# Fitting a minibinder to the loops and aromatic rings of a GFA family protein

How can a small protein grip a surface where aromatic rings lie among charged side chains and exposed backbone? Covering a ring can be favorable, but a polar group stripped of its water needs a new partner. That was the problem at this site on a GFA family protein from Marivivens.

The target sequence: MIEGQCLCGEVKFRFDGTPEYIAECNCGACRRYATLWAYGDHDTIEIEHGEMVVYFRNDKMLGFYSCAKCGCTTHWDGAEPGYRGRRAVNMRLAEPEDIKDIRIRHFDGRDTWTYLD

The starting minibinder, 70 residues long: QPMDMKNTDFDNFSPDDQQMMLFIIAHFLKLVKEGVKPEESKDDHMRVMARLIKKVLEASPDVLEKAKKQ

Backbone model:
């Protein structure tokens, strides 16, 4: 179990177990949000939140969610039926000690769409 | 998890990744039909996905008809 929260505490997440890795993607969106993704679904990831701000990419493929109060980007959710049920949480919002031993993989989302490591 | 596009041969994708790829292709076909030009987008994700879809369809031409049934 790994927990995380936004700066003001209005958004809280729980990740069931420990992910095999967390991903740092270099694409234009992920580098601007400065995120570390742990991928899952609604069974592995539970999120409690207040008001959210969402930005949809590629006309509803998925939504990037940020806390409306403090602005932290907390997760993305799939917005289309094909992405339905998929989500990821931003592990930068977890305690550093809870994630320090988890492998970080670097995903080349800006060019090759492959893992570099 | 994003599918790794190291090999763009459709038959080498897992069944789940195959279904996701068909959905993505169908979505991009809709965008193109609506006048979007993904390869000219300022958004790197749009350009990258357009290039990868082209590679998949070149390697596996029958995938186009499968995607239209989504």
């Amino acid at each position: 179990m790994i927990e995380g929260q936004c700066l003001c505490g209005e958004v809280k997440f729980r990740f069931d177990g420990t992910p095999e890795y967390i991903a740092e993607c270099n694409c234009g969106a992920c580098r601007r949000y400065a995120t570390l993704w742990a991928y899952g679904d609604h069974d592995t990831i539970e999120i409690e939140h207040g008001e959210m701000v969402v930005y949809f990419r590629n006309d509803k493929m998925l939504g990037f969610y940020s806390c409306a109060k403090c602005g932290c980007t907390t997760h993305w959710d799939g917005a289309e039926p094909g992405y339905r049920g998929r989500r990821a949480v931003n592990m930068r919002l977890a305690e550093p000690e809870d994630i320090k031993d988890i492998r970080i993989r670097h995903f080349d989302g800006r060019d090759t769409w492959t893992y570099l490591d | 998890q994003p599918m790794d596009m190291k090999n763009t041969d459709f038959d080498n994708f897992s069944p789940d990744d195959q279904q996701m790829m068909l959905f993505i292709i169908a979505h991009f076909l809709k965008l193109v039909k609506e006048g979007v030009k993904p390869e000219e987008s300022k958004d790197d994700h749009m350009r990258v996905m357009a290039r990868l879809i082209k590679k998949v369809l070149e390697a596996s031409p029958d995938v186009l008809e499968k995607a239209k049934k989504q």

Every structure and binding effect here was computed, and none was measured. A script made each candidate by editing the best design so far, which we will call the parent.

## The N-terminal loop and helix 1

The first candidate, D4A/L31M/D43G, was expected to be a far weaker binder. In the starting binder, D4 had hydrogen-bonded to the backbone of target Y115, L31 had rested on target D59, and D43 had formed a salt bridge with target R57. The candidate could not be placed reliably, perhaps because both carboxylates were gone.

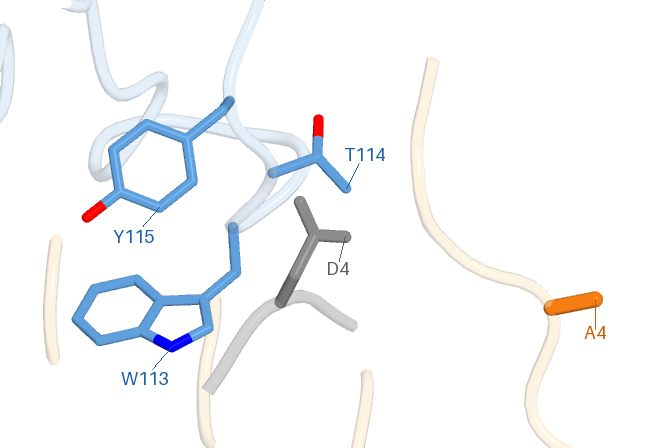
D4A near target W113, T114 and Y115, with the candidate overlaid on the parent's pose, the old side chain gray, the new one orange and target residues blue. The close-ups each come from a single predicted structure, whose polar contacts are dashed; the text counts only contacts that most of the models share.

M5A/F23D/F28Y was predicted to be helpful and became the parent. Binder A5 kept the backbone hydrogen bond to target W113, and binder D23 still touched target P81. Binder F28 had lacked a steady partner, whereas tyrosine lay against target D59 and M61 and hydrogen-bonded to D59. The added hydroxyl offered a plausible explanation, although no edit was tested alone.

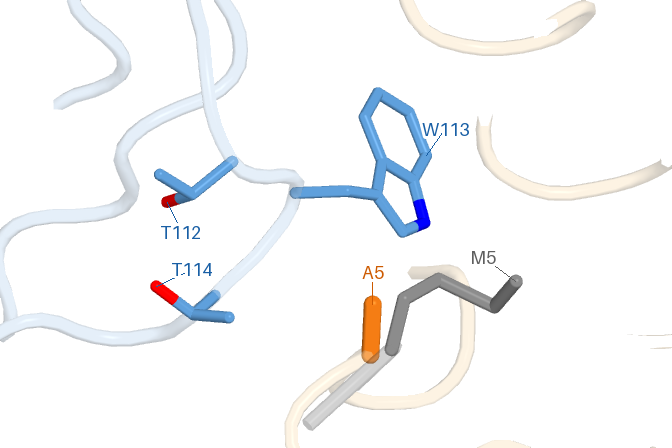
M5A beside target T112, W113 and T114.

With K6R/S41R, a much weaker binder was expected. Arginine preserved the lysine's contact with target T114 and its bond to the Y115 backbone, while binder position 41 stayed peripheral. Elsewhere, binder Q1, P2 and I24 lost contacts with target aromatics, which may have outweighed the contacts gained.

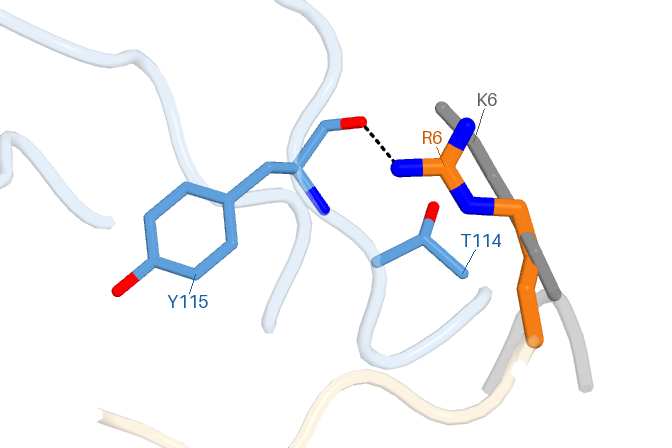
K6R beside target T114 and Y115.

Q1I/M3Q/K6F was predicted to be very harmful. The pose shifted, bringing binder I1 to target W113 and binder Q3 to target Y39. Phenylalanine could not supply the lysine's hydrogen bond to the target Y115 backbone, and binder D4 lost its bond there too.

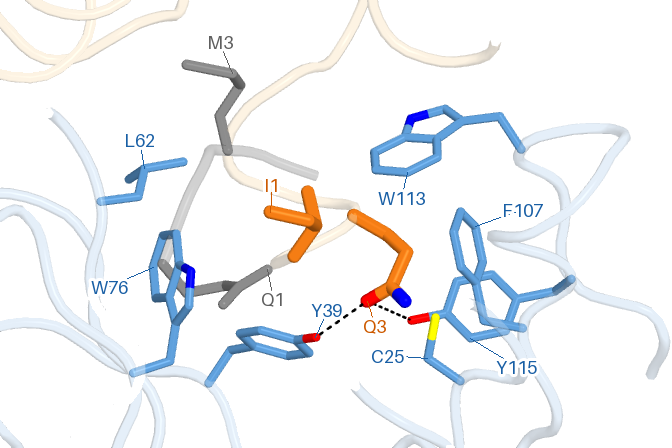
Q1I/M3Q near target Y39, F107, W113 and Y115, with the parent overlaid on the new pose.

The prediction for P2L/M3L/D23K was a weaker binder. Binder position 2 exchanged target W113 for Y39, which binder Q1 no longer reached. Binder L3 kept its backbone bond, and K23 lay against target P81 and G82. Losing the rigid proline may have loosened the loop.

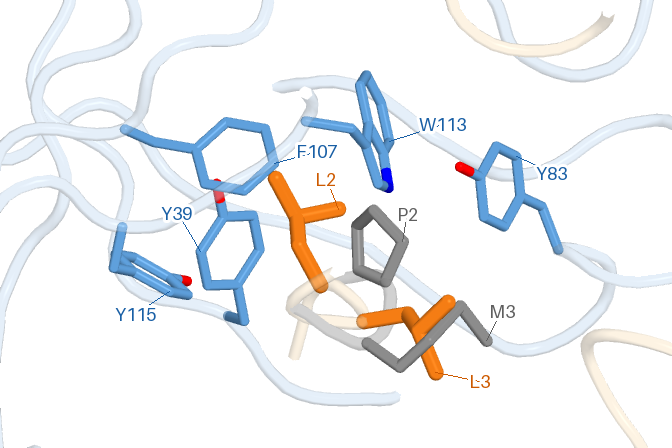
P2L/M3L near target Y39, F107 and W113.

## Around target R57, N58 and D59

D43R/R51L/L52I was predicted to be harmful. Binder I52 still met target W113, but L51 gave up the binder's hydrogen bond to the target D111 backbone. At binder position 43, a positive charge replaced the acid that had paired with target R57, probably a poor electrostatic match.

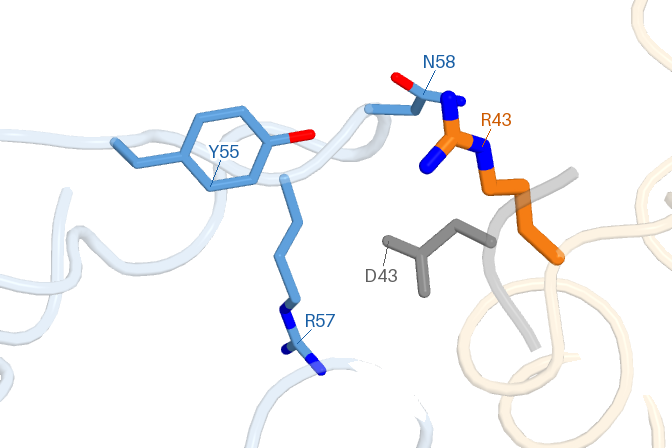
D43R near target Y55, R57 and N58.

P2I/Y28R was expected to give a far weaker binder. Isoleucine met target Y39 and Y115 where proline had met F107 and W113. Arginine might seem a natural partner for target D59, yet it only grazed target N58, forfeiting the tyrosine's hydrogen bond and packing.

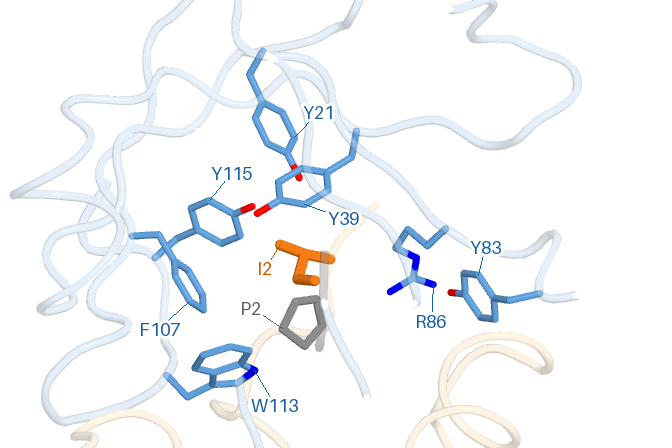
P2I among target Y39, F107, W113 and Y115.

M3Q/D23S was predicted to do considerable harm. Binder Q3 retained the backbone bond to target W113, while the serine touched target M61 instead of P81. Binder K6 lost its bond to target Y115 and binder I24 left target Y83, suggesting effects beyond the edited positions.

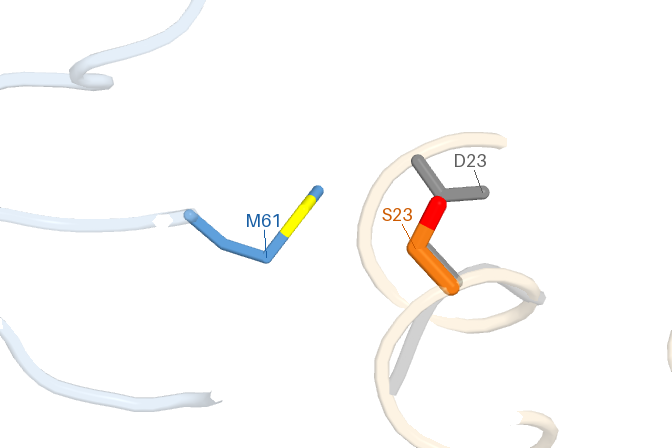
D23S near target M61, with the parent overlaid on the new pose.

Next came D43W/H45F, expected to be a much weaker binder. Both new rings found target surface to cover, but tryptophan surrendered the salt bridge to target R57 and a bond to the N58 backbone, and phenylalanine lost the histidine's bond to target D59. Hydrophobic bulk apparently could not replace polar pairing.

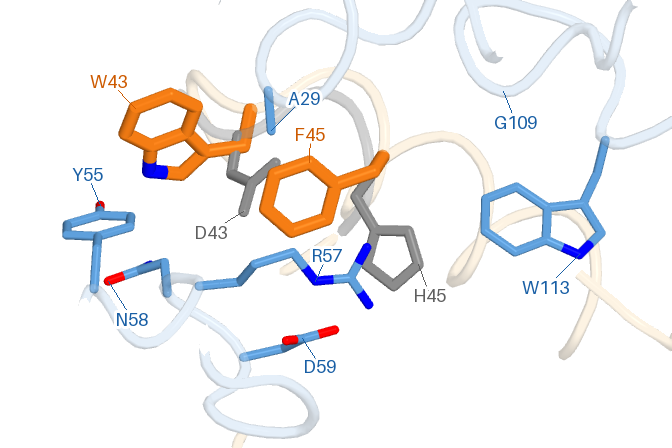
D43W/H45F near target R57, N58, D59 and W113.

K6N/D23H was predicted to be harmful. Histidine touched target P81 and G82, but asparagine, shorter than lysine, only brushed target T114 and missed the Y115 backbone. Binder D43 also lost its salt bridge to target R57.

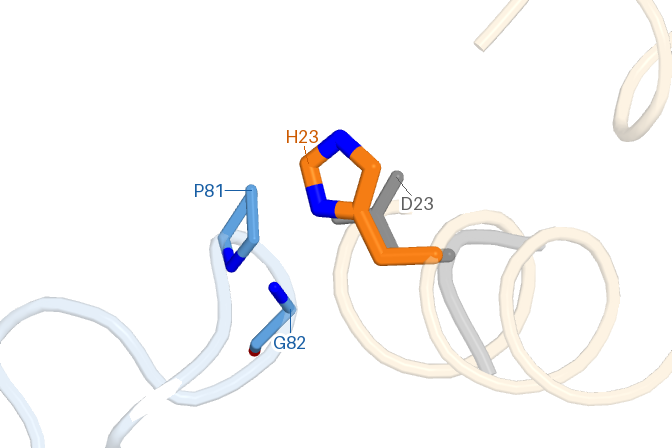
D23H beside target P81 and G82.

## The start of helix 2

For Q1N/D44G/R51G, the expectation was a far weaker binder. In the parent, Q1 had touched target Y39, R51 had bonded to the target D111 backbone, and D44 had engaged target R57 and the G28 backbone. No dependable pose emerged. The glycines removed polar side chains and may also have destabilized helix 2.

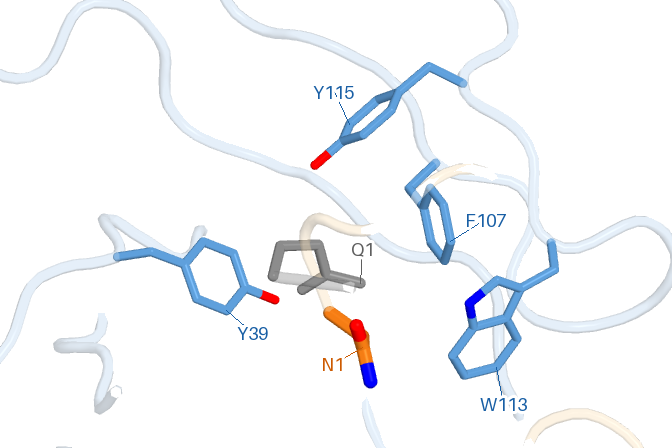
Q1N near target Y39, F107, W113 and Y115.

D4S/D43S/D44G was likewise predicted to be very harmful. It removed the binder aspartate beside target Y115 and both acids paired with target R57. Again the placement was uncertain, consistent with those charges helping to position the binder.

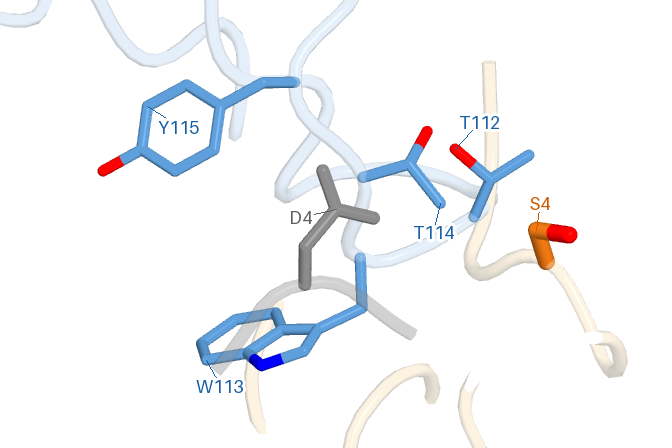
D4S near target T114 and Y115, with the candidate overlaid on the parent's pose.

I24V/D44L/M46L was expected to bind much more weakly. In a different pose, binder V24 still met target M61 and Y83, but binder position 46 moved from target N58 and D59 to P81. Binder L44, unable to form the aspartate's salt bridge, found no lasting partner.

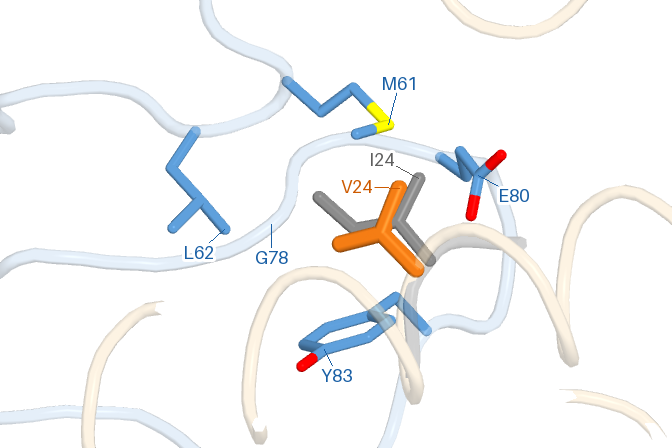
I24V near target M61 and Y83, with the parent overlaid on the new pose.

## Around target W113

Y28L/V48W/L52V was predicted to be strongly harmful. Binder W48 lay against target D111, T112 and W113, but the shortened V52 scarcely reached that tryptophan. Binder L28 made none of the tyrosine's contacts with target D59 and M61. Either loss could have contributed.

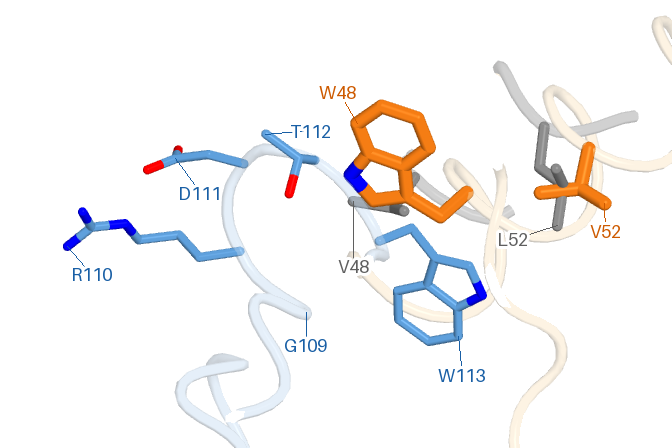
V48W/L52V beside target R110, D111, T112 and W113.

M3P/L31F was expected to be a stronger binder and was carried forward. Binder P3 kept the backbone bond to target W113, and binder F31 covered target D59 as leucine had. Binder Q1 gained a hydrogen bond to target Y115, and binder P2 reached target Y83. Consecutive prolines may have stiffened the loop usefully, though the phenylalanine could also have mattered.

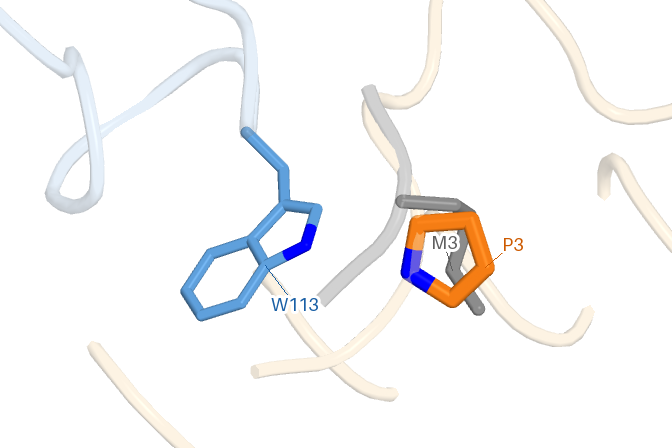
M3P beside target W113.

D44I/V48A/L52F was predicted to be very harmful. Isoleucine touched target C27 and R110 but could not make the aspartate's bond to the G28 backbone. Binder A48 and F52 both still met target W113, while binder Q1 lost its contact with that ring and with target F107.

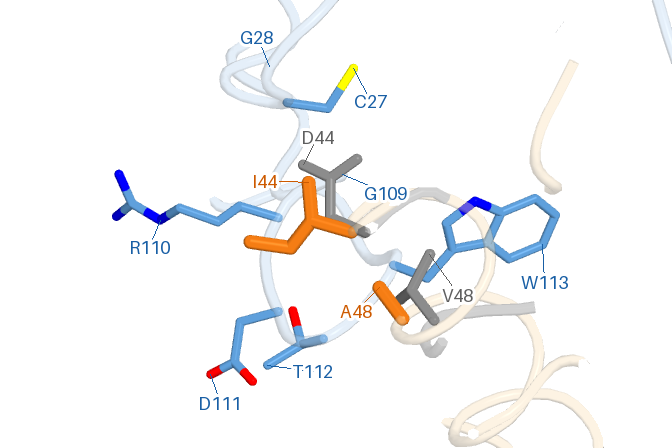
D44I/V48A near target C27, G28, R110 and W113.

A far weaker binder was expected from K6E/M20F/R51E. The phenylalanine traded target R86 for Y83. The charge reversals removed bonds to the backbones of target Y115 and D111, probably because glutamate cannot donate hydrogen bonds as lysine and arginine do.

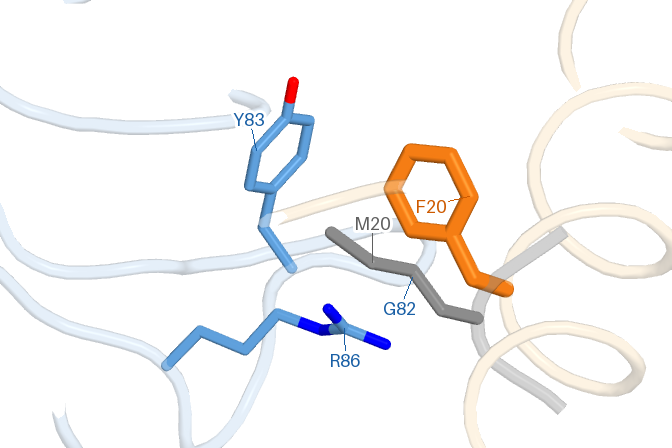
M20F near target G82, Y83 and R86.

L29A/L52F/D62E was predicted to be helpful and was kept. Binder positions 29 and 62 had no steady target contact before or after. Binder F52 met target W113, as leucine had, and binder D44 regained target C27. Ring-against-ring packing may have helped, but L52F had also appeared in a rejected candidate, and the contacts did not settle the cause.

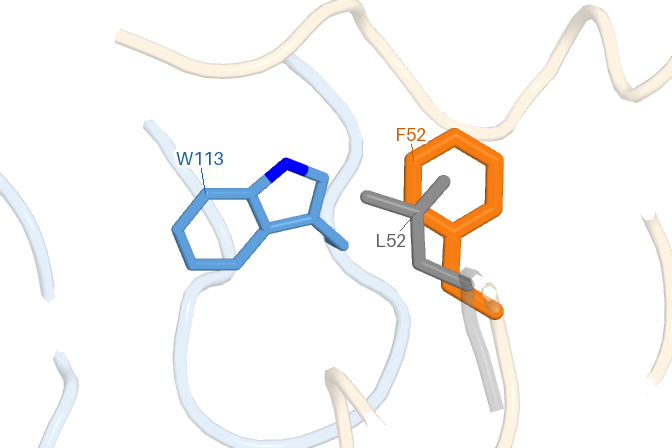
L52F beside target W113.

## The whole interface

The best design combined M3P/M5A/F23D/F28Y/L29A/L31F/L52F/D62E. Its interface was modelled with confidence, and it was expected to be a far stronger binder than the start.

Its sequence: QPPDAKNTDFDNFSPDDQQMMLDIIAHYAKFVKEGVKPEESKDDHMRVMARFIKKVLEASPEVLEKAKKQ

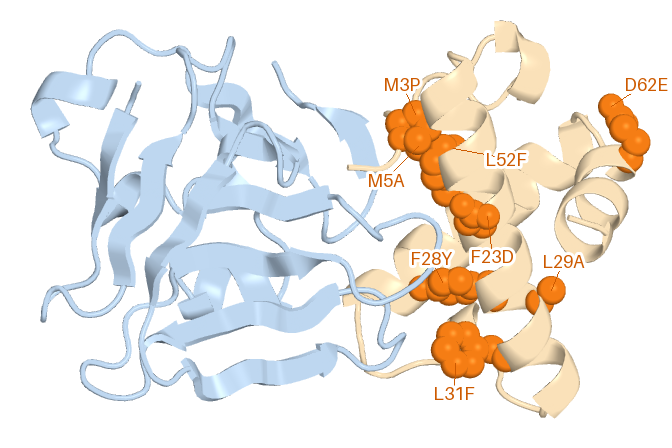
The final complex, with the target pale blue, the binder pale orange and side chains that differ from the start as orange spheres.

So what did this target want? Because edits came in groups, the lessons remained inferences. The predictions favored aspartates at binder positions 43 and 44, facing target R57, with binder Y28 and H45 offering hydrogen bonds to target D59. Around target W113, they favored a hydrophobic patch of binder V48, M49 and F52. Along target W113 to Y115, they favored a binder loop with prolines at 2 and 3 and hydrogen bonds from Q1, D4 and K6.

The predictions argued against replacing the binder's acids at 43 and 44, reversing its charges at 6 and 51, or removing its ring at 28. Above all, they favored keeping the polar pairs intact over exchanging them for hydrophobic bulk.